Designing a helical minibinder against Prevotella Cas6

The site on the CRISPR-associated endonuclease Cas6 from Prevotella poses a problem of mixed chemistry. A loop, a helix and a stretch of strand place greasy side chains among acidic, basic and other polar ones. A partner has to cover the nonpolar surface while replacing the hydrogen bonds that buried polar groups would otherwise make with water.

Target sequence: MEIKTMSVVFKNRLSFREVPLLRGALLHLANGDSMLFHDHIGDKLRYRYPLVQYREFGGYASLFCLGDGVVAVEGLLCAASSAEVRIGRREEKLLVDSETRLNDELSLSDVFQEYTIRRYLPLNQENYARYKTLDSIVDRYQMIEKCLIGNILSFAKSMGMFFDQQIEVKIQDVANTHEYTYKKVRMLGFDLKFKANVSLPRHIALGKGVSIGFGEIFCK

Starting 68-residue binder: EDEIDERRRRARNRIVFFLFNLMRQLKDRLERLESSGSSSSNSKRIKEIRKILKILNDIAQRLLERRR

Co-folded model of the target and the binder:
């Protein structure tokens, strides 16, 4: 299955902490166009992967979008080309620096593919409590591997793909762990490398907080 | 100096990853022994593997630097 994606990098500076403010500004600019943030399109799924995601790239504001989100972002940027937006307390003209369009494969792979993932939030509050009770590093990392599998399956389902075979994920390295505040809850975040028997589109995000920059994957 | 610290951190992560894989293999063997029934031979090996897993886990946790 091929997934169309677009990444937009702006000339406007933004820290990661400010990404929710960018989201607020662009929601306001969209003037109630609910296609960007609907739970569903028509009578499809009640839960869906966010097709427009707000990010920070190298200290600059950025967007990532997939499928129908590409058309939505194109319309938004056309409307925003000369408009000032309010990001927190400052008003800025939103200026596009670059747009990158990709058409990437989502499929099972006979060969394990290597990925890194940054600011990955795999654990809800209940699972984080359970995670902390595990004494063994093997048990902890295997729990995270199961979370990654679930997030990949959920992403694929949202794109309309169902895998006929079990996917496998194996953590190869854990570079960092860090606590983040997300929706007023402390969550454990991971920077890690994993391999999986699945081809994933470049730059998709997995886990919690994907709409605001958590859990972006990178290919090796 | 920052380069030295980063190299030490990468070296620690490699060791932790090696220990993680070794512990995964031992845990798989432990589960097979536990499901194949209880014998005095299996009980002895199960006890030995659990002891080894605890030692490896203690080493891995020290290397992970949970406290800075």
């Amino acid at each position: 299955m091929e997934i169309k994606t677009m990444s937009v990098v702006f000339k406007n500076r933004l820290s990661f902490r400010e990404v929710p403010l960018l989201r607020g500004a662009l929601l306001h600019l969209a003037n109630g166009d609910s296609m960007l943030f609907h739970d569903h399109i028509g009578d499809k799924l009640r839960y869906r992967y966010p097709l427009v995601q707000y990010r920070e790239f190298g200290g600059y504001a950025s967007l990532f979008c997939l499928g129908d989100g590409v058309v939505a972002v194109e319309g938004l940027l056309c409307a925003a080309s000369s408009a000032e937006v309010r990001i927190g307390r400052r008003e800025e003209k939103l200026l596009v620096d670059s747009e990158t369009r990709l058409n990437d494969e989502l499929s099972l792979s006979d060969v394990f593919q290597e990925y890194t993932i940054r600011r990955y939030l795999p654990l809800n509050q209940e699972n984080y409590a359970r995670y902390k009770t595990l004494d063994s590093i093997v048990d902890r990392y295997q729990m995270i591997e199961k979370c990654l599998i679930g997030n990949i399956l959920s992403f694929a389902k949202s794109m309309g793909m169902f895998f006929d075979q079990q996917i496998e994920v194996k953590i190869q390295d854990v570079a960092n762990t860090h606590e983040y505040t997300y929706k007023k809850v402390r969550m454990l975040g991971f920077d890690l490398k994993f391999k999986a028997n699945v081809s994933l589109p470049r730059h998709i995000a997995l886990g919690k907080g994907v709409s605001i920059g958590f859990g972006e994957i990178f290919c090796k | 100096e920052d380069e030295i610290d980063e190299r030490r951190r990468r070296a620690r992560n490699r060791i932790v990853f090696f220990l993680f894989n070794l512990m995964r293999q031992l845990k798989d063997r432990l589960e097979r022994l536990e499901s194949s029934g209880s014998s005095s031979s299996n009980s002895k090996r199960i006890k030995e593997i659990r002891k080894i897993l605890k030692i490896l886990n203690d080493i891995a946790q020290r290397l992970l630097e949970r406290r800075r």

All structures and outcomes described here were computed, and none was measured. A script chose the changes, applying each set to the best design so far, the incumbent.

1. The first candidate carried R14A+L53Y, one change in each of the binder's two helices. The starting design had no reliable pose, so neither Arg14 nor Leu53 had assignable contacts. The variant was predicted to bind much more strongly, and it became the incumbent. Tyr53 lay against target Ser136 and hydrogen-bonded to it, while Ala14 made no lasting contact. A ring tipped with a hydroxyl plausibly suited this polar spot, although removing Arg14 may also have helped.

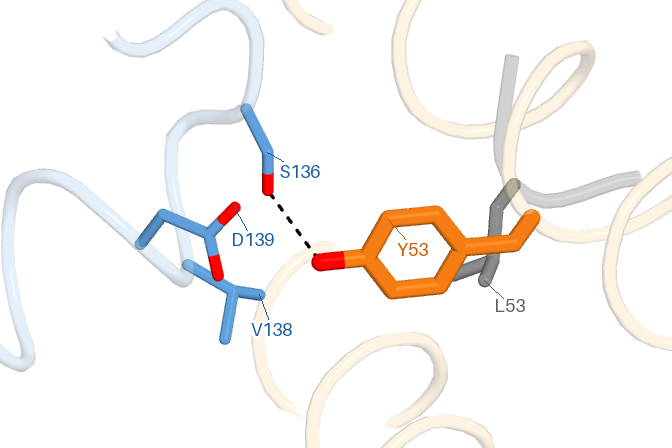
L53Y near target Ser136, Val138 and Asp139, with the old side chain gray, the new one orange and target residues blue. These views use one predicted model apiece and draw its polar contacts as dashes; a bond that most other predictions lack is treated as absent in the text.

2. Next came F17M+S39G+Q61Y. Binder Phe17 had rested on target Ile171, Gln172 and Asp173, Ser39 had sat in a loop without contacts, and Gln61 had grazed target Asp135, Ser136 and Ile137. This variant was predicted to bind more avidly than the incumbent, and replaced it. Met17 kept the strand contacts and also reached target Tyr141, perhaps thanks to its flexibility. Tyr61 hydrogen-bonded to the Asp135 backbone and leaned on Ile137, which binder Ala60 now met too. These gains apparently outweighed lost packing of binder Asn13 and Val16 on target Val174, and of Phe20 on Ile137.

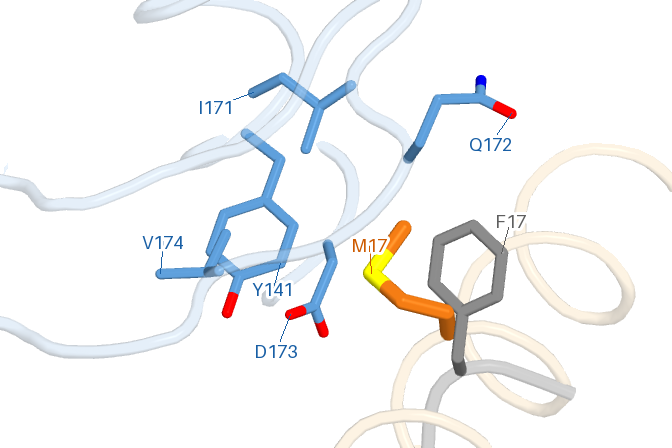
F17M beside target Tyr141 and the stretch from Ile171 to Val174.

3. N13R+F20V altered the first helix, where Asn13 had brushed target Asp173, Val174 and Ala175, and Phe20 had covered Val138 and Tyr141. Binding was expected to be far stronger, and both changes were carried forward. Arg13 formed a salt bridge with Asp173 and packed against it and Ala175. Val20 settled on Ile137 and Tyr141, while binder Arg24 reached Val138, at the price of approaching the positive target Lys170. Charge pairing and a closer fit around the smaller valine could both have contributed.

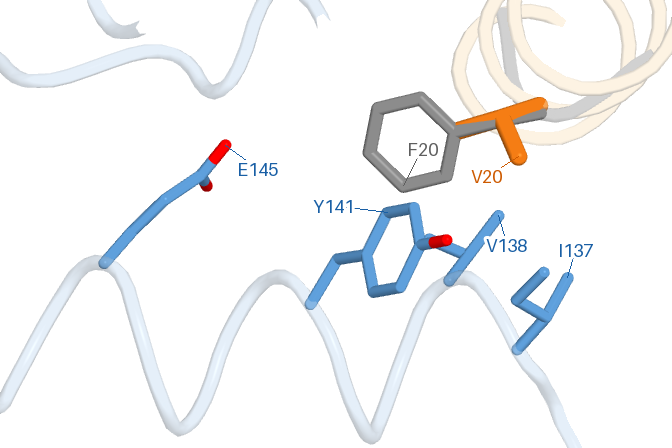
F20V among target Ile137, Val138, Tyr141 and Glu145.

4. R9S+I52K replaced binder Arg9 and Ile52, one in each helix, neither in steady contact with the target. The predicted verdict was impaired binding, so the incumbent stayed. The new residues made no steady contact either, leaving the result unexplained by the interface.

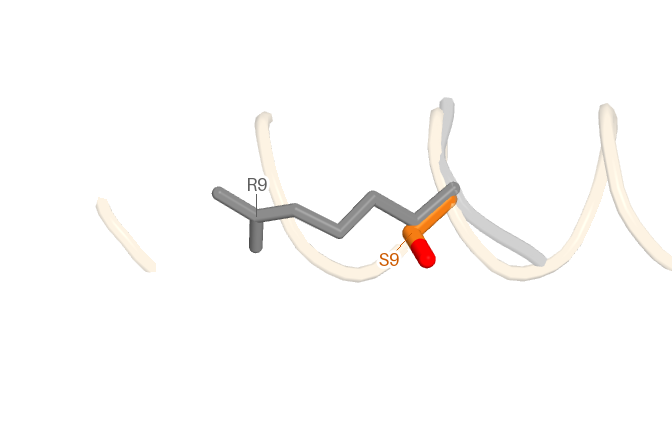
R9S, with no target residue near enough to draw.

5. In R13Y+M17F+A60F, aromatic rings replaced Arg13, the partner of target Asp173; Met17, which spanned target Tyr141 and the strand; and Ala60, which touched target Ile137. Modelled binding was far weaker than the incumbent's. Tyr13 met Asp173 without a salt bridge, Phe17 only skimmed Gln172, and Phe60 stayed on Ile137. Binder Arg24 gained a hydrogen bond to the Ile171 backbone, but Val20 left Ile137 and Tyr61 lost its bonds to the target backbone. The added bulk may have shifted both helices.

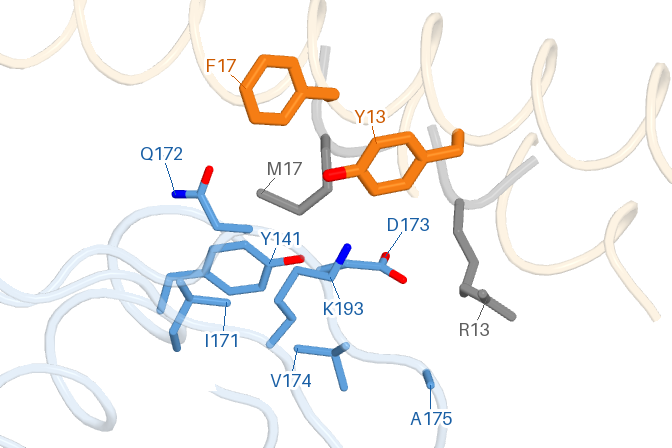
M17F and R13Y near target Tyr141 and the stretch from Ile171 to Ala175.

6. R13I+K27N removed two positive charges from the first helix. Arg13 had paired with target Asp173, and Lys27 had paired with Asp139 while hydrogen-bonding to Gln142. The variant was predicted to bind less strongly and was set aside. Ile13 still packed on Asp173 and Ala175, but Asn27 merely brushed Val138, and binder Met17 slipped off Ile171. A new hydrogen bond from binder Arg67 to the Ala175 backbone apparently could not make up for the missing salt bridges.

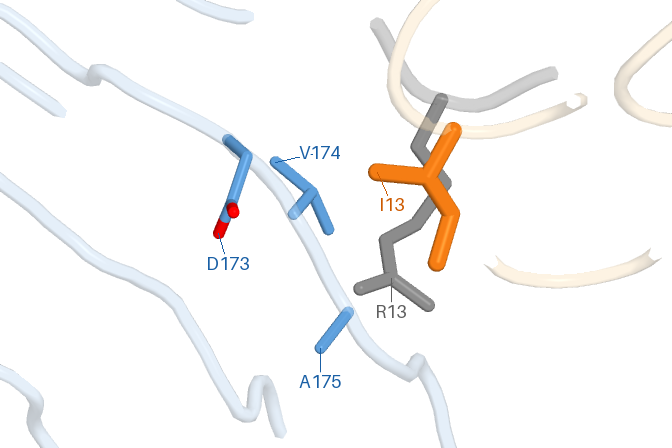
R13I beside target Asp173, Val174 and Ala175.

7. E1M+K51A+I59M changed the binder's first residue and two in its second helix, none of which had engaged the target. This candidate was expected to bind about as well as the incumbent, which was retained. The replacements also stayed out of contact, consistent with tolerant positions outside the interface.

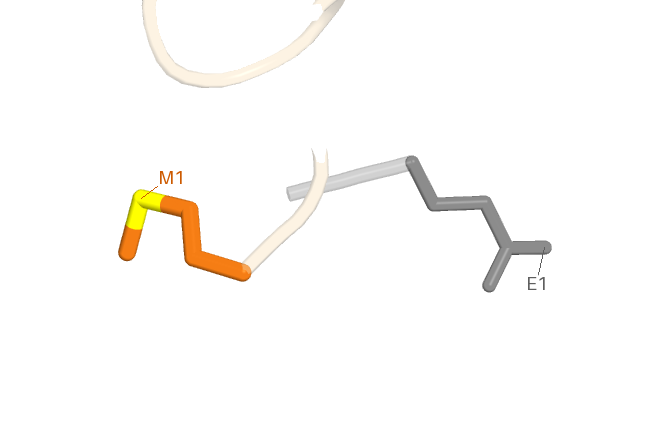
E1M, with the old binder laid onto the new pose and no target residue close enough to draw.

8. With V16I+K27F+L64K, the script altered Val16 and Leu64, both lightly touching target Ile137 and Tyr141, and Lys27, the partner of target Asp139 and Gln142. Binding was expected to be much weaker than the incumbent's. Ile16 behaved like valine and Lys64 packed on Ile137, but Phe27 found no partner. Binder Met17 lost Ile171, and Tyr61 lost its bond to the Ile137 backbone. Giving up the Lys27 salt bridge and putting a charge beside a greasy residue were both plausible costs.

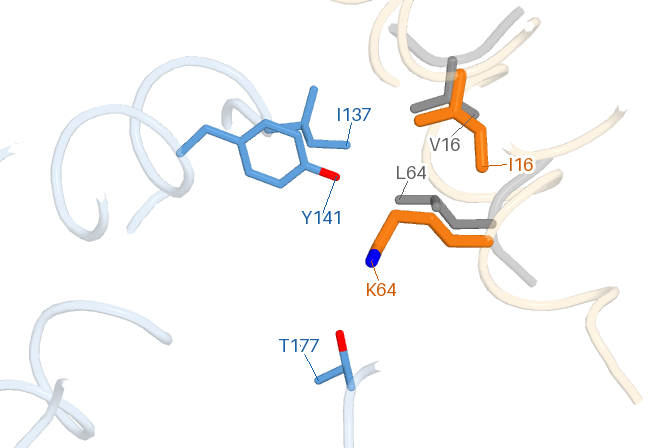
L64K and V16I near target Ile137, Tyr141 and Thr177.

9. N57F+Y61N concerned the second helix. Asn57 and Tyr61 had each hydrogen-bonded to the backbone of target Asp135 and Ile137, and Tyr61 had also packed on Ile137 and bonded to Arg140. The prediction was a large impairment, and the incumbent stood. No trustworthy pose emerged. Phenylalanine has no side-chain hydrogen-bonding group and asparagine lacks tyrosine's reach, so the hold on the target backbone may have failed.

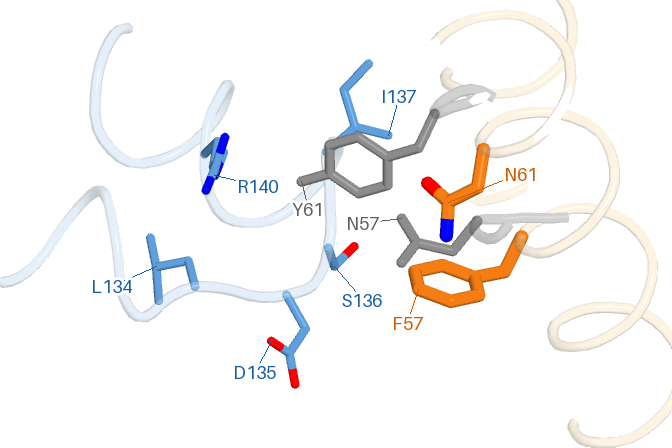
N57F and Y61N near target residues Leu134 to Ile137 and Arg140.

10. R13D+Y61F+L64F reversed the charge facing target Asp173, removed the hydroxyl from Tyr61 beside target Asp135, Ile137 and Arg140, and enlarged Leu64, which had grazed Ile137 and Tyr141. This candidate was computed to bind far less strongly than the incumbent. Asp13 sat near the like-charged Asp173, and binder Met17 lost Ile171. Phe61 packed broadly without hydrogen bonds, while Phe64 reached Ile137 and Val174. Extra packing apparently did not compensate for repulsion and lost polar bonds.

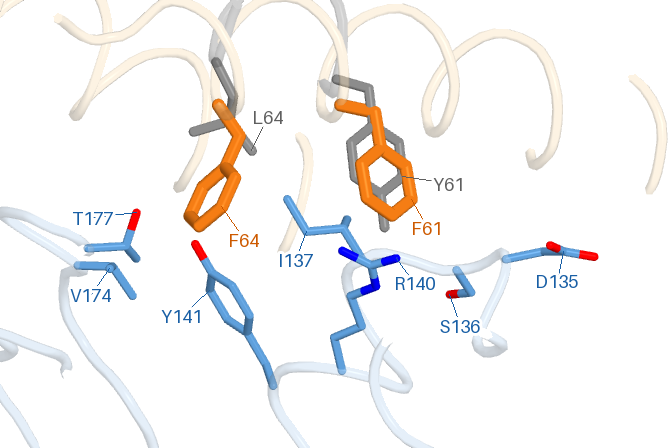
Y61F and L64F near target Asp135, Ser136, Ile137, Arg140 and Val174.

11. E1M+L22I involved the binder's first residue and Leu22 in the first helix, neither with a lasting target contact. The variant was predicted to bind as strongly as the incumbent, and was not adopted. Both replacements remained outside the interface. Binder Tyr61 added packing on target Asp135, with no evident benefit.

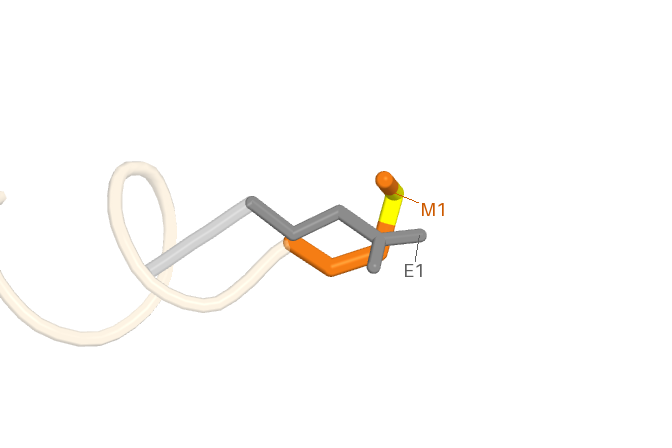
E1M, with no target residue within drawing range.

12. M23V+N57S shortened a side chain on each helix. Met23 had lain across target Ile137 and Val138, and Asn57 had bonded to the backbone of Asp135 and Ile137. The candidate was expected to bind far less avidly, so the incumbent remained. Its placement on the target was uncertain. Valine stayed greasy and serine stayed polar, but either may have been too short to reach the old partners.

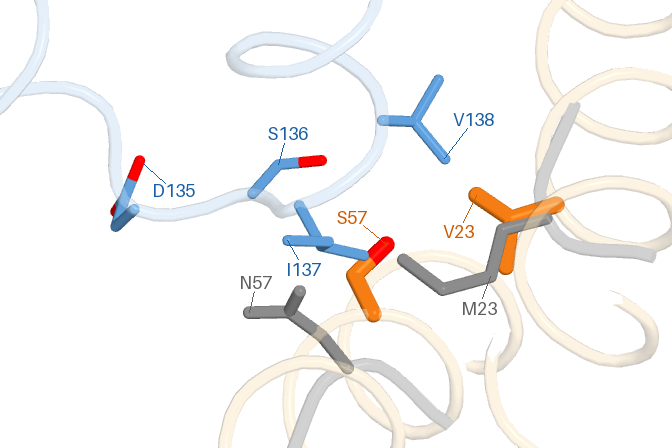
N57S and M23V near target Asp135, Ser136, Ile137 and Val138.

13. E3P+S40G replaced Glu3 and Ser40, which lay at the beginnings of the binder's helices and had no steady target contacts. Expected binding was on par with that of the incumbent, which kept its place. Neither new residue engaged the target. Proline and glycine often destabilize helices, but were probably tolerated because they sat at the ends.

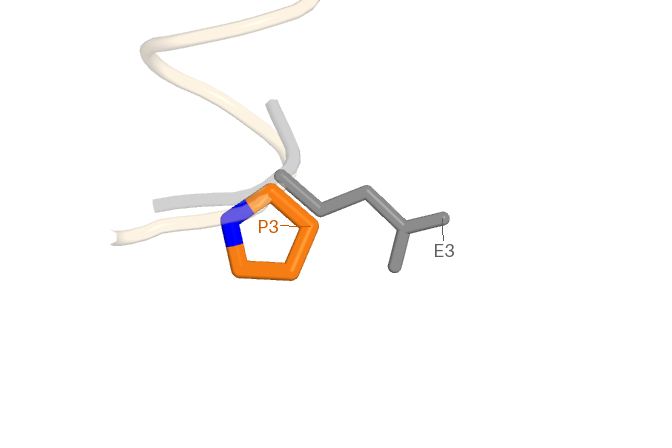
E3P, with no target residue close enough to show.

14. M23P+Y61F changed Met23, which had covered target Ile137 and Val138, and Tyr61, which had bonded to Arg140 and the target backbone. The computed verdict was severe impairment, and the candidate was dropped. It had no dependable pose. A mid-helix proline could have distorted the binder as well as removing packing, and Phe61 again lacked the hydroxyl.

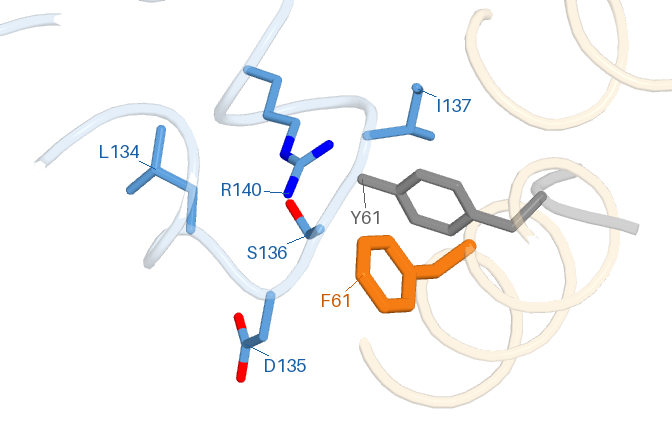
Y61F near target residues Leu134 to Ile137 and Arg140.

15. M23F+R24S+A60M altered Met23 and Ala60, both on target Ile137, and Arg24, which had packed on target Val138 and Lys170 and formed a salt bridge with Glu145. Predicted binding fell far below the incumbent's. Phe23 held only Val138, Ser24 made glancing contacts, and Met60 remained on Ile137. Binder Val20 moved from Ile137 to Val138, and Tyr61 lost its bond to the Ile137 backbone. Relief from repulsion by Lys170 apparently did not offset the lost salt bridge and rearranged packing.

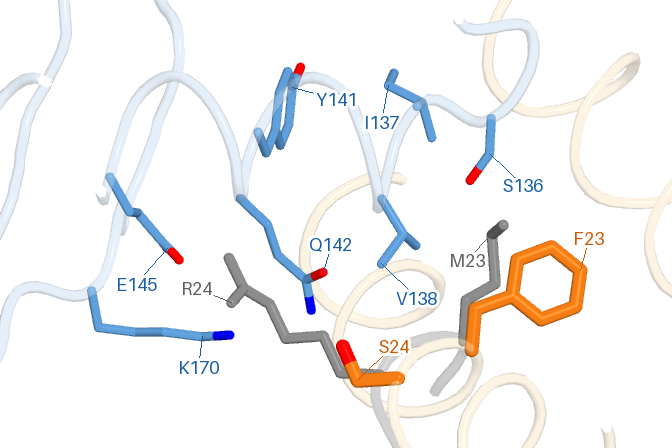
R24S and M23F near target Ile137, Val138, Gln142, Glu145 and Lys170.

16. M17Q+R24D+A60Y replaced Met17 on target Tyr141 and the strand, Arg24 opposite target Glu145, and Ala60 against target Ile137. The variant was predicted to bind much less strongly, leaving the incumbent in place. No pose could be trusted. Lost nonpolar packing, an acid facing Glu145 and crowding at Ile137 were all possible causes.

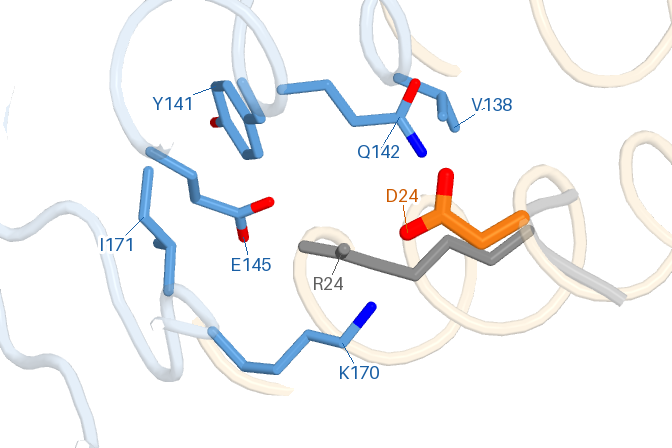
R24D laid onto the earlier design's pose, near target Val138, Gln142, Glu145 and Lys170.

17. Y53L+A60G+L64H lay wholly in the second helix. Tyr53 had bonded to target Ser136, Ala60 had packed on Ile137, and Leu64 had skimmed Ile137 and Tyr141. This candidate was computed to bind far less avidly than the incumbent. Leu53 made no steady contact, and Gly60 and His64 made only faint ones. Binder Tyr61 gained packing on Asp135 but lost its Ile137 backbone bond, and Met23 left Ile137. The result supported a role for Tyr53, although glycine may also have loosened the helix.

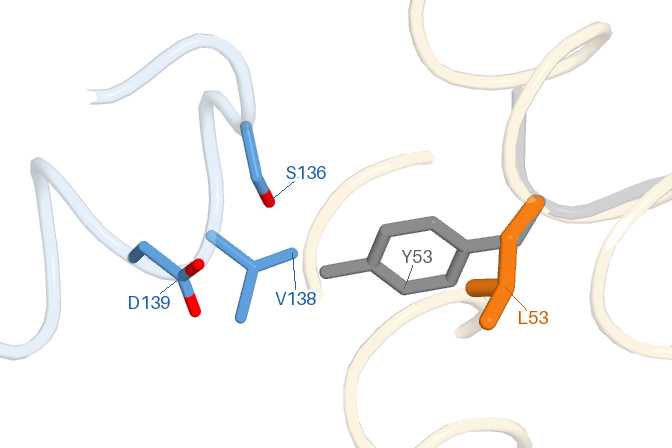
Y53L near target Ser136, Val138 and Asp139.

18. V16E+K27R+Y61A changed Val16 at the edge of target Ile137 and Tyr141, Lys27 opposite target Asp139 and Gln142, and Tyr61 against the target backbone and Arg140. Binding was expected to be far weaker, and the incumbent held. The model gave no reliable pose. Since Arg27 preserved the charge, the missing tyrosine and an acid near the greasy patch were likelier causes, though neither was tested alone.

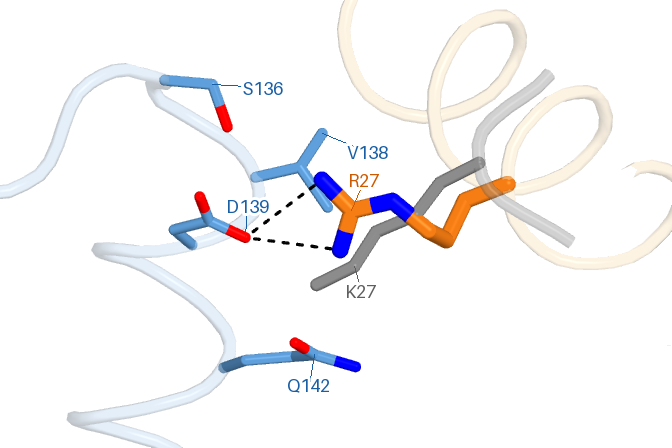
K27R near target Ser136, Val138, Asp139 and Gln142.

The best design overall was candidate 3, carrying N13R+R14A+F17M+F20V+S39G+L53Y+Q61Y. It was predicted to bind far better than the start, through a confidently modelled interface.

Final sequence: EDEIDERRRRARRAIVMFLVNLMRQLKDRLERLESSGSGSSNSKRIKEIRKIYKILNDIAYRLLERRR

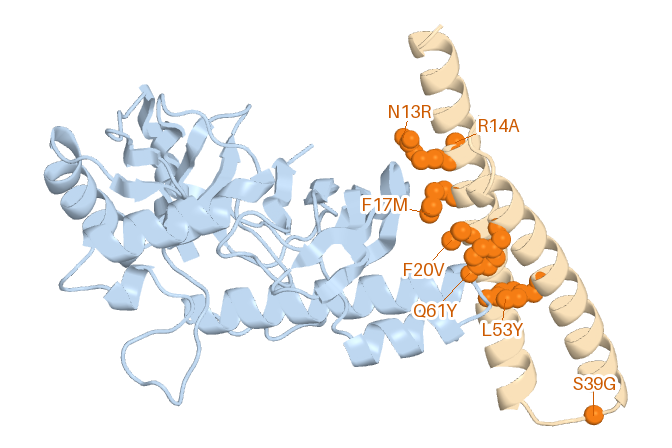
The final complex, with the target pale blue, the binder pale orange and side chains that differ from the start as orange spheres.

Because changes always came in groups, the preferences at single positions remained inferences. The predictions favored a nonpolar center of modestly sized side chains: binder Val20, Met23 and Ala60 around target Ile137, Val138 and Tyr141, with flexible Met17 reaching from Tyr141 to the strand. Around it they favored long, positive side chains on the first helix, with Arg13 facing target Asp173, Arg24 facing Glu145 and Lys27 facing Asp139. On the second helix they favored hydrogen bonders of suitable reach: Tyr53 for target Ser136, and Asn57 and Tyr61 for the backbone of Asp135 and Ile137.

The predictions argued against neutralizing or reversing those positive charges, removing the Tyr61 hydroxyl, crowding the center with aromatic rings, and placing charges at its edge or proline or glycine in mid-helix. Changes outside the interface were mostly tolerated, but no candidate made only of such changes improved predicted binding.